# Substitutions in a minibinder against an Fe2OG dioxygenase domain-containing protein

The target was an Fe2OG dioxygenase domain-containing protein from Thalassiosirophycidae.

Target sequence: MTNLEQDATQFIDAQPSGFHLVHNAVSNETWEVIQRWLSSNMLPSSANEPSNLMCVPIPWETGEQMQGRVIAQFGSCKYDYTVDDAVLCDQSTTIQIPSYIRETLLENEGGDDEEHYTQCIINVYEANNEIPWHLDHKNFGDKVLVYTFGEERPLLLRKPIPHNDDTFGSIGLQQPEEEYTFHISRVYPRHCSKYILQGSARNEWEHSVPSGSGKRVSITFRSWRGAK

Starting minibinder: MSLKEIAEYIVENTDNEALQYNAKNILSYEKHHGEKKPTRKLAEIYIEQLKYILRLGKDLPEEVREGIEEQIEELEEVLE

The two are predicted to dock like this:
Amino acid sequence: MTNLEQDATQFIDAQPSGFHLVHNAVSNETWEVIQRWLSSNMLPSSANEPSNLMCVPIPWETGEQMQGRVIAQFGSCKYDYTVDDAVLCDQSTTIQIPSYIRETLLENEGGDDEEHYTQCIINVYEANNEIPWHLDHKNFGDKVLVYTFGEERPLLLRKPIPHNDDTFGSIGLQQPEEEYTFHISRVYPRHCSKYILQGSARNEWEHSVPSGSGKRVSITFRSWRGAK
Amino acid sequence: MSLKEIAEYIVENTDNEALQYNAKNILSYEKHHGEKKPTRKLAEIYIEQLKYILRLGKDLPEEVREGIEEQIEELEEVLE
Repeated sequence: MTNLEQDATQFIDAQPSGFHLVHNAVSNETWEVIQRWLSSNMLPSSANEPSNLMCVPIPWETGEQMQGRVIAQFGSCKYDYTVDDAVLCDQSTTIQIPSYIRETLLENEGGDDEEHYTQCIINVYEANNEIPWHLDHKNFGDKVLVYTFGEERPLLLRKPIPHNDDTFGSIGLQQPEEEYTFHISRVYPRHCSKYILQGSARNEWEHSVPSGSGKRVSITFRSWRGAK
Repeated sequence: MSLKEIAEYIVENTDNEALQYNAKNILSYEKHHGEKKPTRKLAEIYIEQLKYILRLGKDLPEEVREGIEEQIEELEEVLE
């Protein structure tokens, strides 16, 4: 997609409406507690032997050269990567958000936000892992809270520009489906930062995180707005 | 034992958090996808989770462990 996107891509300096980034949102002490939990539960204990794994590698990715990142999901809803659909969990299938993750991160958000979020997904990226352009599924709520740790990677955001623009829209009756133009915004969430996707940033701007040179972890909280 | 019965047994009869996590994920997928033959992607996920369950659940009853091995074999046929 590089040549066509580059030809039609416009960068903007301003953050998309509804995007908010807070640096230093998590103390180093809090991160150390979280990091120990991740090491015990999601990451191998040694190079030769996996320990407790609460996660499944994503065995497929968009793009031919991507290596799957490792995920774990908790709460009363989740994303099903086999069919790209968001689903509710009932009482028997709900895996509670780990209490210390809720206590260290969501309690930091305050009472109403703590009860608002019913879903947590942890993504662990090795250096070559990435997440391609996407919107979070429509059945997740309008406000998405993301804590970012590890390597500072760009968060890329893009929004389509309508085809019926003045210069090119007047030329033909039909436009190729393969031609897309985008506004692109680029932000850099640091280690121990948080950001919020809400409104336009949540519903109209796709986002992606490219591969990097070191490990990255995101801990994302969402709610449910889909059917019952 | 069916995949659902294996996962239900583990949820009801174990306390290990990783066993619980993997079994509940199987139940969630099973409820969403139903009794239909799993896709290749789903079969790969089930196989990985069942293999973790075997590794973690060395103390599971032999009948349950044999059922898990049978399910892995059936799922591997989907990948062929």

All structures and binding outcomes here are computational predictions; none was measured in an assay.

## V11I

Val11, in the binder's first helix, had no steady contact with the target. Lengthening it to isoleucine made computed binding go up, and this mutant became the parent sequence, the best design so far and the basis for further substitutions. Ile11 only grazed the target's Ser92, but the binder's Leu27 now packed against target Thr93, and its His32 against target Asp80. The benefit may have been indirect, with the extra carbon adjusting how the second helix sat.

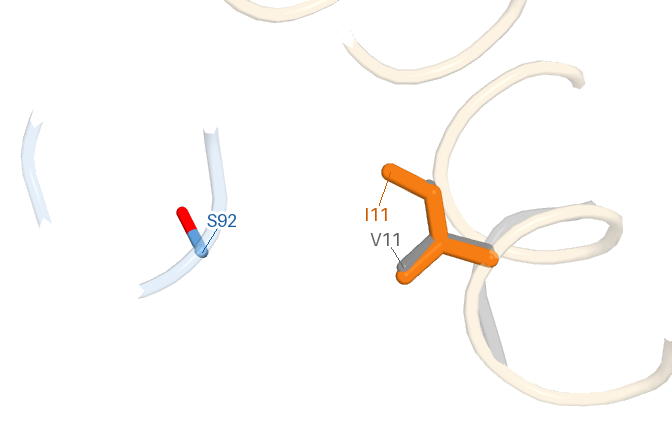
V11I near Ser92, with the old side chain in gray, the new one in orange and the target in blue. In every panel, a dashed line is a polar contact in that particular model; the text counts only contacts that most of the models share.

## N22V/H33S

In the binder's second helix, Asn22 hydrogen-bonded to the backbone of target Leu53, while His33 hydrogen-bonded to target Asp80 and Thr82 and lay against Val83. Computed binding went down sharply, and the pair was discarded. Val22 made no lasting contact, Ser33 merely brushed Val83, and the binder's Tyr21 lost its hydrogen bond to the target's Met54 backbone. Valine has no polar side-chain group and serine has little reach, so either could have been costly.

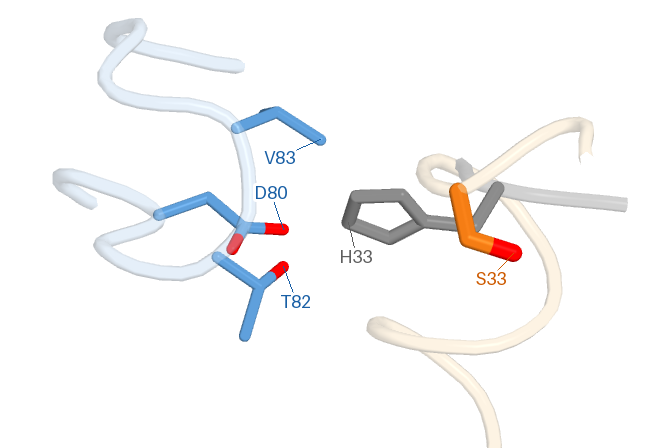
H33S with target residues Asp80, Thr82 and Val83.

## K24Q/R55E

The binder's Lys24 lay along target Thr93 and Ile95 and hydrogen-bonded to the Thr94 backbone. Arg55, in the third helix, lightly touched target Glu49, Pro50 and Leu53. This mutant brought a large drop in computed binding and was set aside. Gln24 kept only Ile95, and Glu55 rested on Pro50. Glutamine was probably too short to reach Thr94, and a negative charge near Glu49 may have added repulsion, though the effects were not separated.

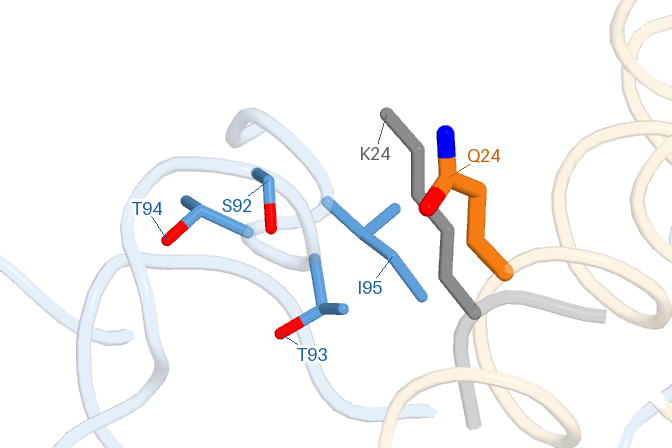
K24Q beside the target's Ser92, Thr93, Thr94 and Ile95.

## K58E

Lys58 sat in a binder loop without any persistent target contact. With its charge reversed, computed binding stayed about level, and the parent sequence was retained. Glu58 also stayed clear of the target, which likely explains the tolerance.

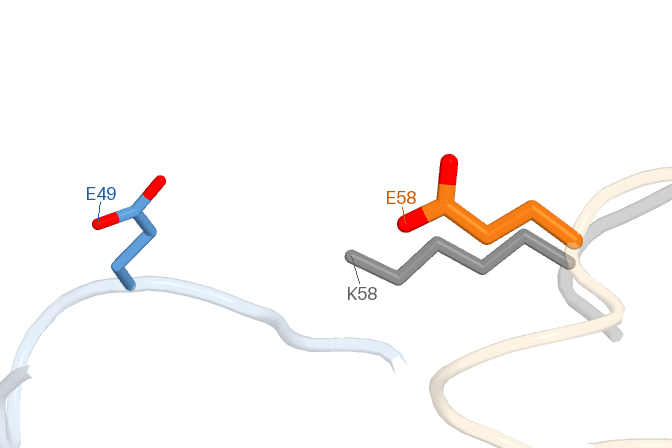
K58E shown with the target's Glu49.

## Y21M/E48M

Tyr21, in the binder's second helix, packed against target Met54, Ala72, Phe74 and Ile95 and hydrogen-bonded to the backbones of Met54 and Gln73. Glu48, in the third helix, skimmed target Met66. Computed binding went down steeply, so neither methionine was kept. Met48 found the target's Pro57, but Met21 held only Phe74 and Ile95. The missing ring and hydroxyl seem the likelier cause, although Y21M was not tested alone.

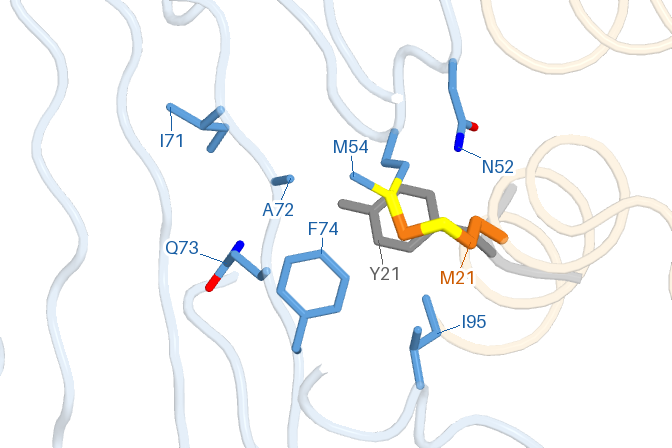
Y21M among target residues including Met54, Ala72, Gln73, Phe74 and Ile95.

## N25P

Asn25, midway along the binder's second helix, hydrogen-bonded to target Lys78. Proline there sent computed binding far down and was rejected. The binder adopted a different pose, with Pro25 against the target's Val22 and Asn24. Proline lacks the backbone NH that a helix relies on, so it probably disturbed the main binding helix as well as removing the bond to Lys78.

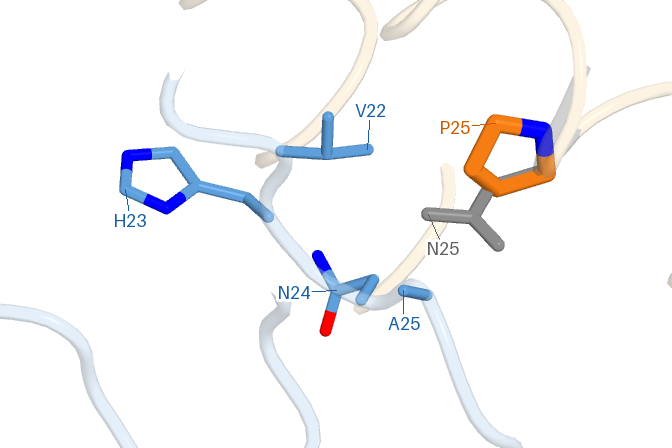
N25P near target Val22, His23, Asn24 and Ala25, with the old binder laid onto the new pose.

## A18N/K41M

The binder's Ala18, in the second helix, made glancing contact with target Leu53 and Met54, and Lys41, in the third, rested on target Thr82. Computed binding went down heavily, leaving the parent sequence in place. The mutant could not be placed on the target with confidence, so its contacts offered no explanation. Crowding by Asn18 and loss of the lysine's charge were both possible causes.

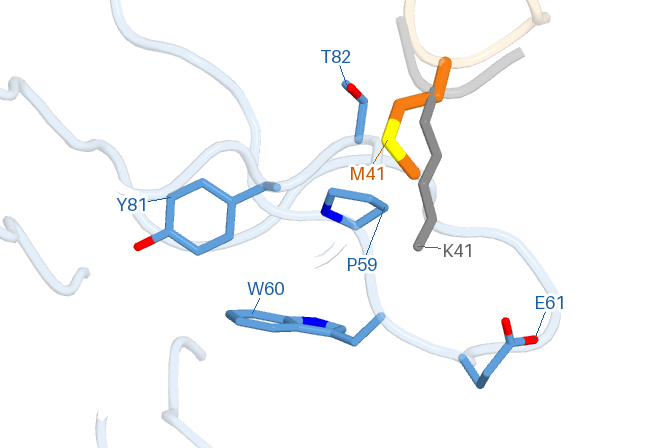
K41M with target residues including Trp60, Glu61 and Thr82.

## S28F

Ser28, in the binder's second helix, hydrogen-bonded to target Lys78 and touched Thr93. With phenylalanine in its place, computed binding went up, and the substitution joined V11I in the parent sequence. The ring spread across the target's Lys78, Asp80, Val87, Cys89 and Thr93. Covering Val87, Cys89 and the hydrocarbon stem of Lys78 apparently outweighed losing both the serine's hydrogen bond and the packing of binder His32 on Asp80.

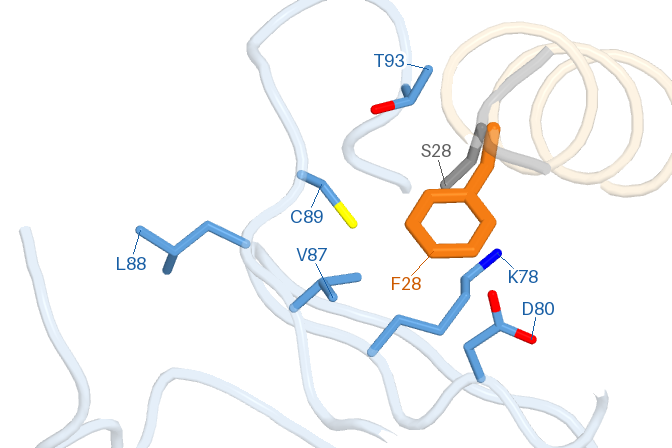
S28F amid target residues including Lys78, Asp80, Val87, Cys89 and Thr93.

## H32F

One helical turn further along the binder, His32 leaned on target Val87. Computed binding went down with phenylalanine here, so histidine stayed. Phe32 touched the same valine, and the contacts did not account for the difference. A ring unable to hydrogen-bond may be a poorer neighbour for the target's nearby aspartates.

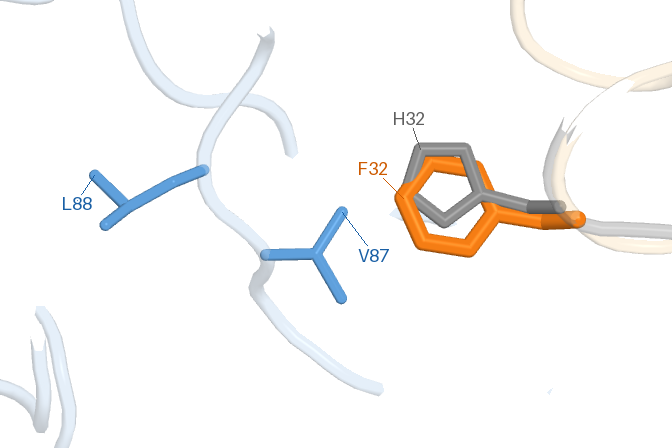
H32F next to the target's Val87 and Leu88.

## E48I/Q49Y

On the binder's third helix, Glu48 made only faint contact with target Pro57, and Gln49 packed against target Val56. Together the substitutions made computed binding go up, and both entered the parent sequence. Ile48 covered Val56 and Pro57, while Tyr49 stayed on Val56. Elsewhere, binder His32 regained its packing on target Asp80 and added a hydrogen bond to Asp85, as binder Phe28 lost touch with Asp80. More hydrophobic side chains plausibly suited the valine and proline, but neither substitution can be credited individually.

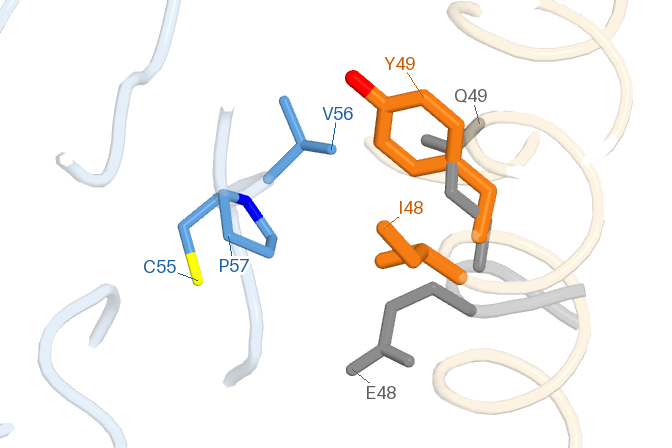
E48I/Q49Y facing target Cys55, Val56 and Pro57.

## Y21Q/H32R

The binder's Tyr21 still contacted target Met54, Ala72, Phe74 and Ile95 and bonded to the Gln73 backbone. His32 now hydrogen-bonded to target Asp80 and Asp85 and packed against them and Val87. Computed binding went down, and this mutant was dropped. Arg32 formed salt bridges with those aspartates and kept Val87, whereas Gln21 retained only Ile95. As with Met21, losing the aromatic ring was the probable cost, and it may have masked any benefit from arginine.

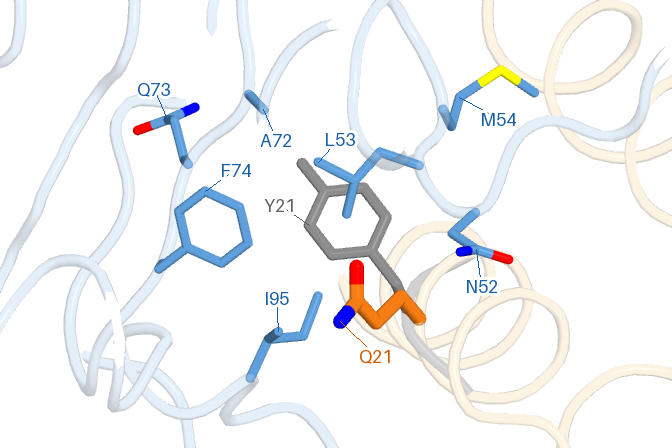
Y21Q with target residues including Met54, Ala72, Gln73, Phe74 and Ile95.

## K24H/F28H

Binder Lys24 bonded to the target's Thr94 backbone and lay on Ile95, while Phe28 covered target Lys78, Val87, Cys89 and Thr93. The histidines drove computed binding a long way down and were not adopted. His24 touched Thr93 and Ile95 but, like Gln24, missed the backbone bond. His28 no longer reached Val87, and binder His32 lost its bond to target Asp85. Shorter reach at position 24 and a smaller, more polar ring at 28 could each have contributed.

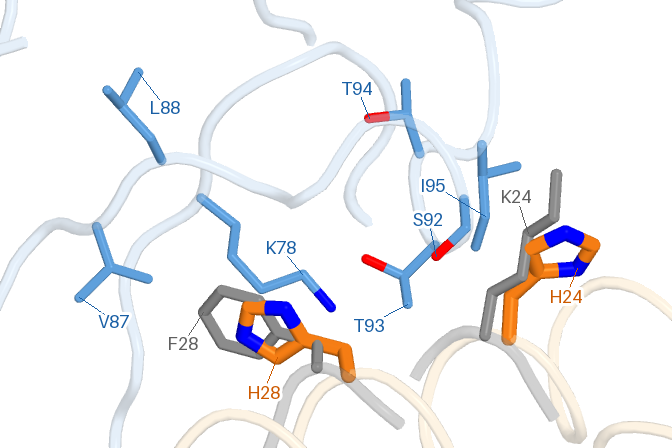
K24H/F28H with target residues including Lys78, Val87, Thr93, Thr94 and Ile95.

## L27W

Leu27, in the binder's second helix, packed against target Thr93. Computed binding went down on replacing it with tryptophan, and leucine was retained. Trp27 kept Thr93 and both packed on and hydrogen-bonded to target Ser92, but binder His32 lost its packing on target Asp80 and its bond to Asp85. The bulky ring may have shifted the helix, gaining contact locally at a cost further along.

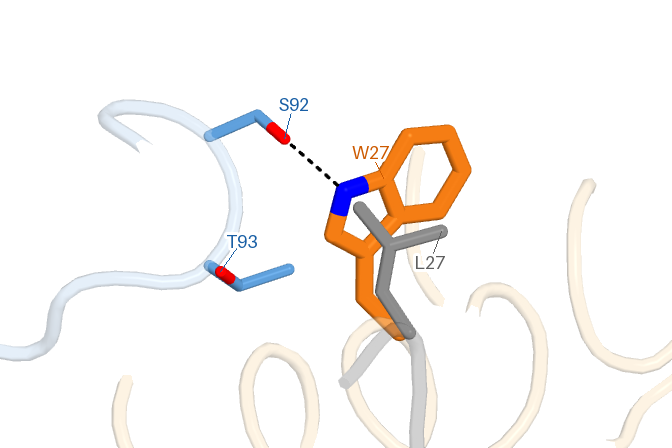
L27W beside target Ser92 and Thr93.

## F28K

The binder's Phe28 sat on the patch formed by target Lys78, Val87, Cys89 and Thr93. Lysine made computed binding go down markedly, so the parent sequence stood. Lys28 reached target Ile95 but left Val87, and hydrogen bonds disappeared from binder Lys24, Asn25 and His32 to target Thr94, Lys78 and Asp85, respectively. A positive charge beside Lys78 was probably unfavourable. Taken with the serine and histidine variants, this pointed to a preference for a broad nonpolar ring.

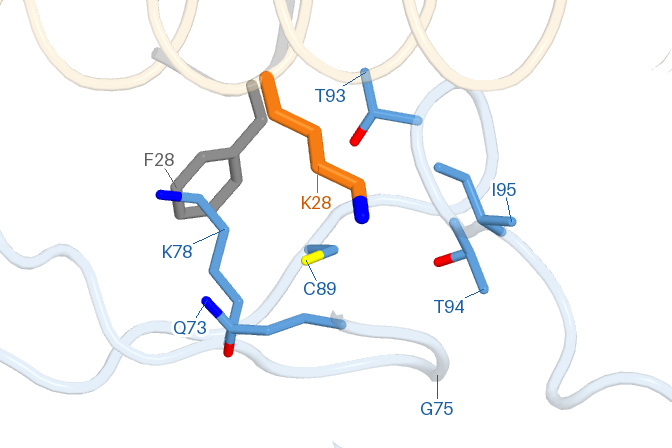
F28K with target residues including Lys78, Cys89, Thr93, Thr94 and Ile95.

## L27I/Y52H

Binder Leu27 rested on target Thr93, and Tyr52, in the third helix, on target Leu53 and Cys55. For this pair computed binding went down, and neither substitution was carried forward. Ile27 kept Thr93, while His52 kept Leu53, gave up Cys55 and hydrogen-bonded to the backbones of target Asn52 and Leu53. As with Trp27, binder His32 lost its Asp80 packing and Asp85 bond. Either a changed shape at position 27 or reduced packing at 52 might explain the decline.

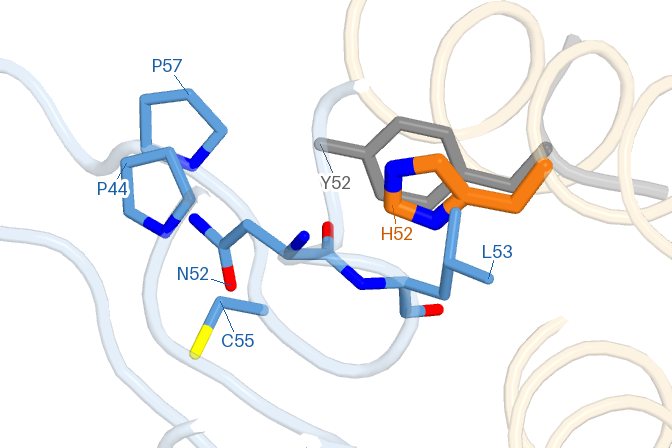
Y52H with target residues including Asn52, Leu53 and Cys55.

## The resulting design

The best design overall carried V11I/S28F/E48I/Q49Y. Its computed binding was far above that of the starting minibinder, and its interface was predicted with confidence.

Final sequence: MSLKEIAEYIIENTDNEALQYNAKNILFYEKHHGEKKPTRKLAEIYIIYLKYILRLGKDLPEEVREGIEEQIEELEEVLE

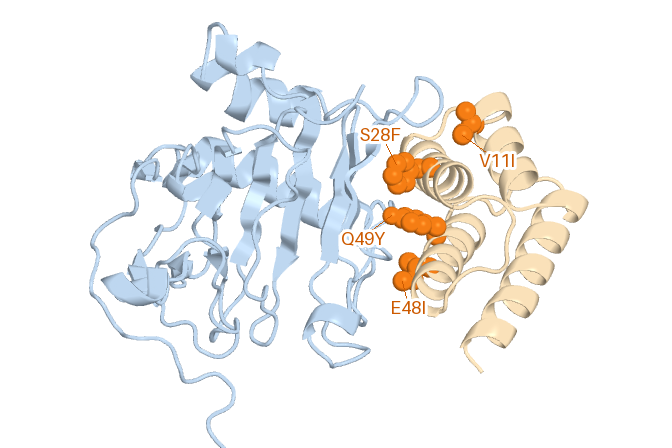
The whole final complex, with the target in pale blue, the binder in pale orange and the side chains that differ from the start as orange spheres.

## What the target wants from a binder

The predictions favoured a second helix carrying aromatic side chains at positions 21 and 28: tyrosine against target Met54, Ala72, Phe74 and Ile95, and phenylalanine over target Lys78, Val87, Cys89 and Thr93. Position 28 had the firmer evidence, because it was varied alone. Around these, the preferred designs kept polar groups with the reach to hydrogen-bond: Asn22 and Lys24 to the target backbone, Asn25 to target Lys78, and His32 and His33 to the target's Asp80, Asp85 and Thr82. Lys31 formed a salt bridge with target Asp90 but was never varied.

On the third helix, the predictions favoured Ile48 and Tyr49 together over the target's Val56 and Pro57, in a design that retained Tyr52 on target Leu53 and Arg55 paired with target Glu49. Isoleucine was preferred to valine at position 11, at the margin of the interface, while loop position 58 accepted either charge.

The predictions argued against proline at 25, tryptophan at 27, lysine at 28 and phenylalanine at 32. Paired substitutions also suggested avoiding a nonaromatic residue at 21 or shorter side chains at 24 and 33. New hydrogen bonds or salt bridges did not by themselves ensure higher computed binding when established contacts were lost elsewhere.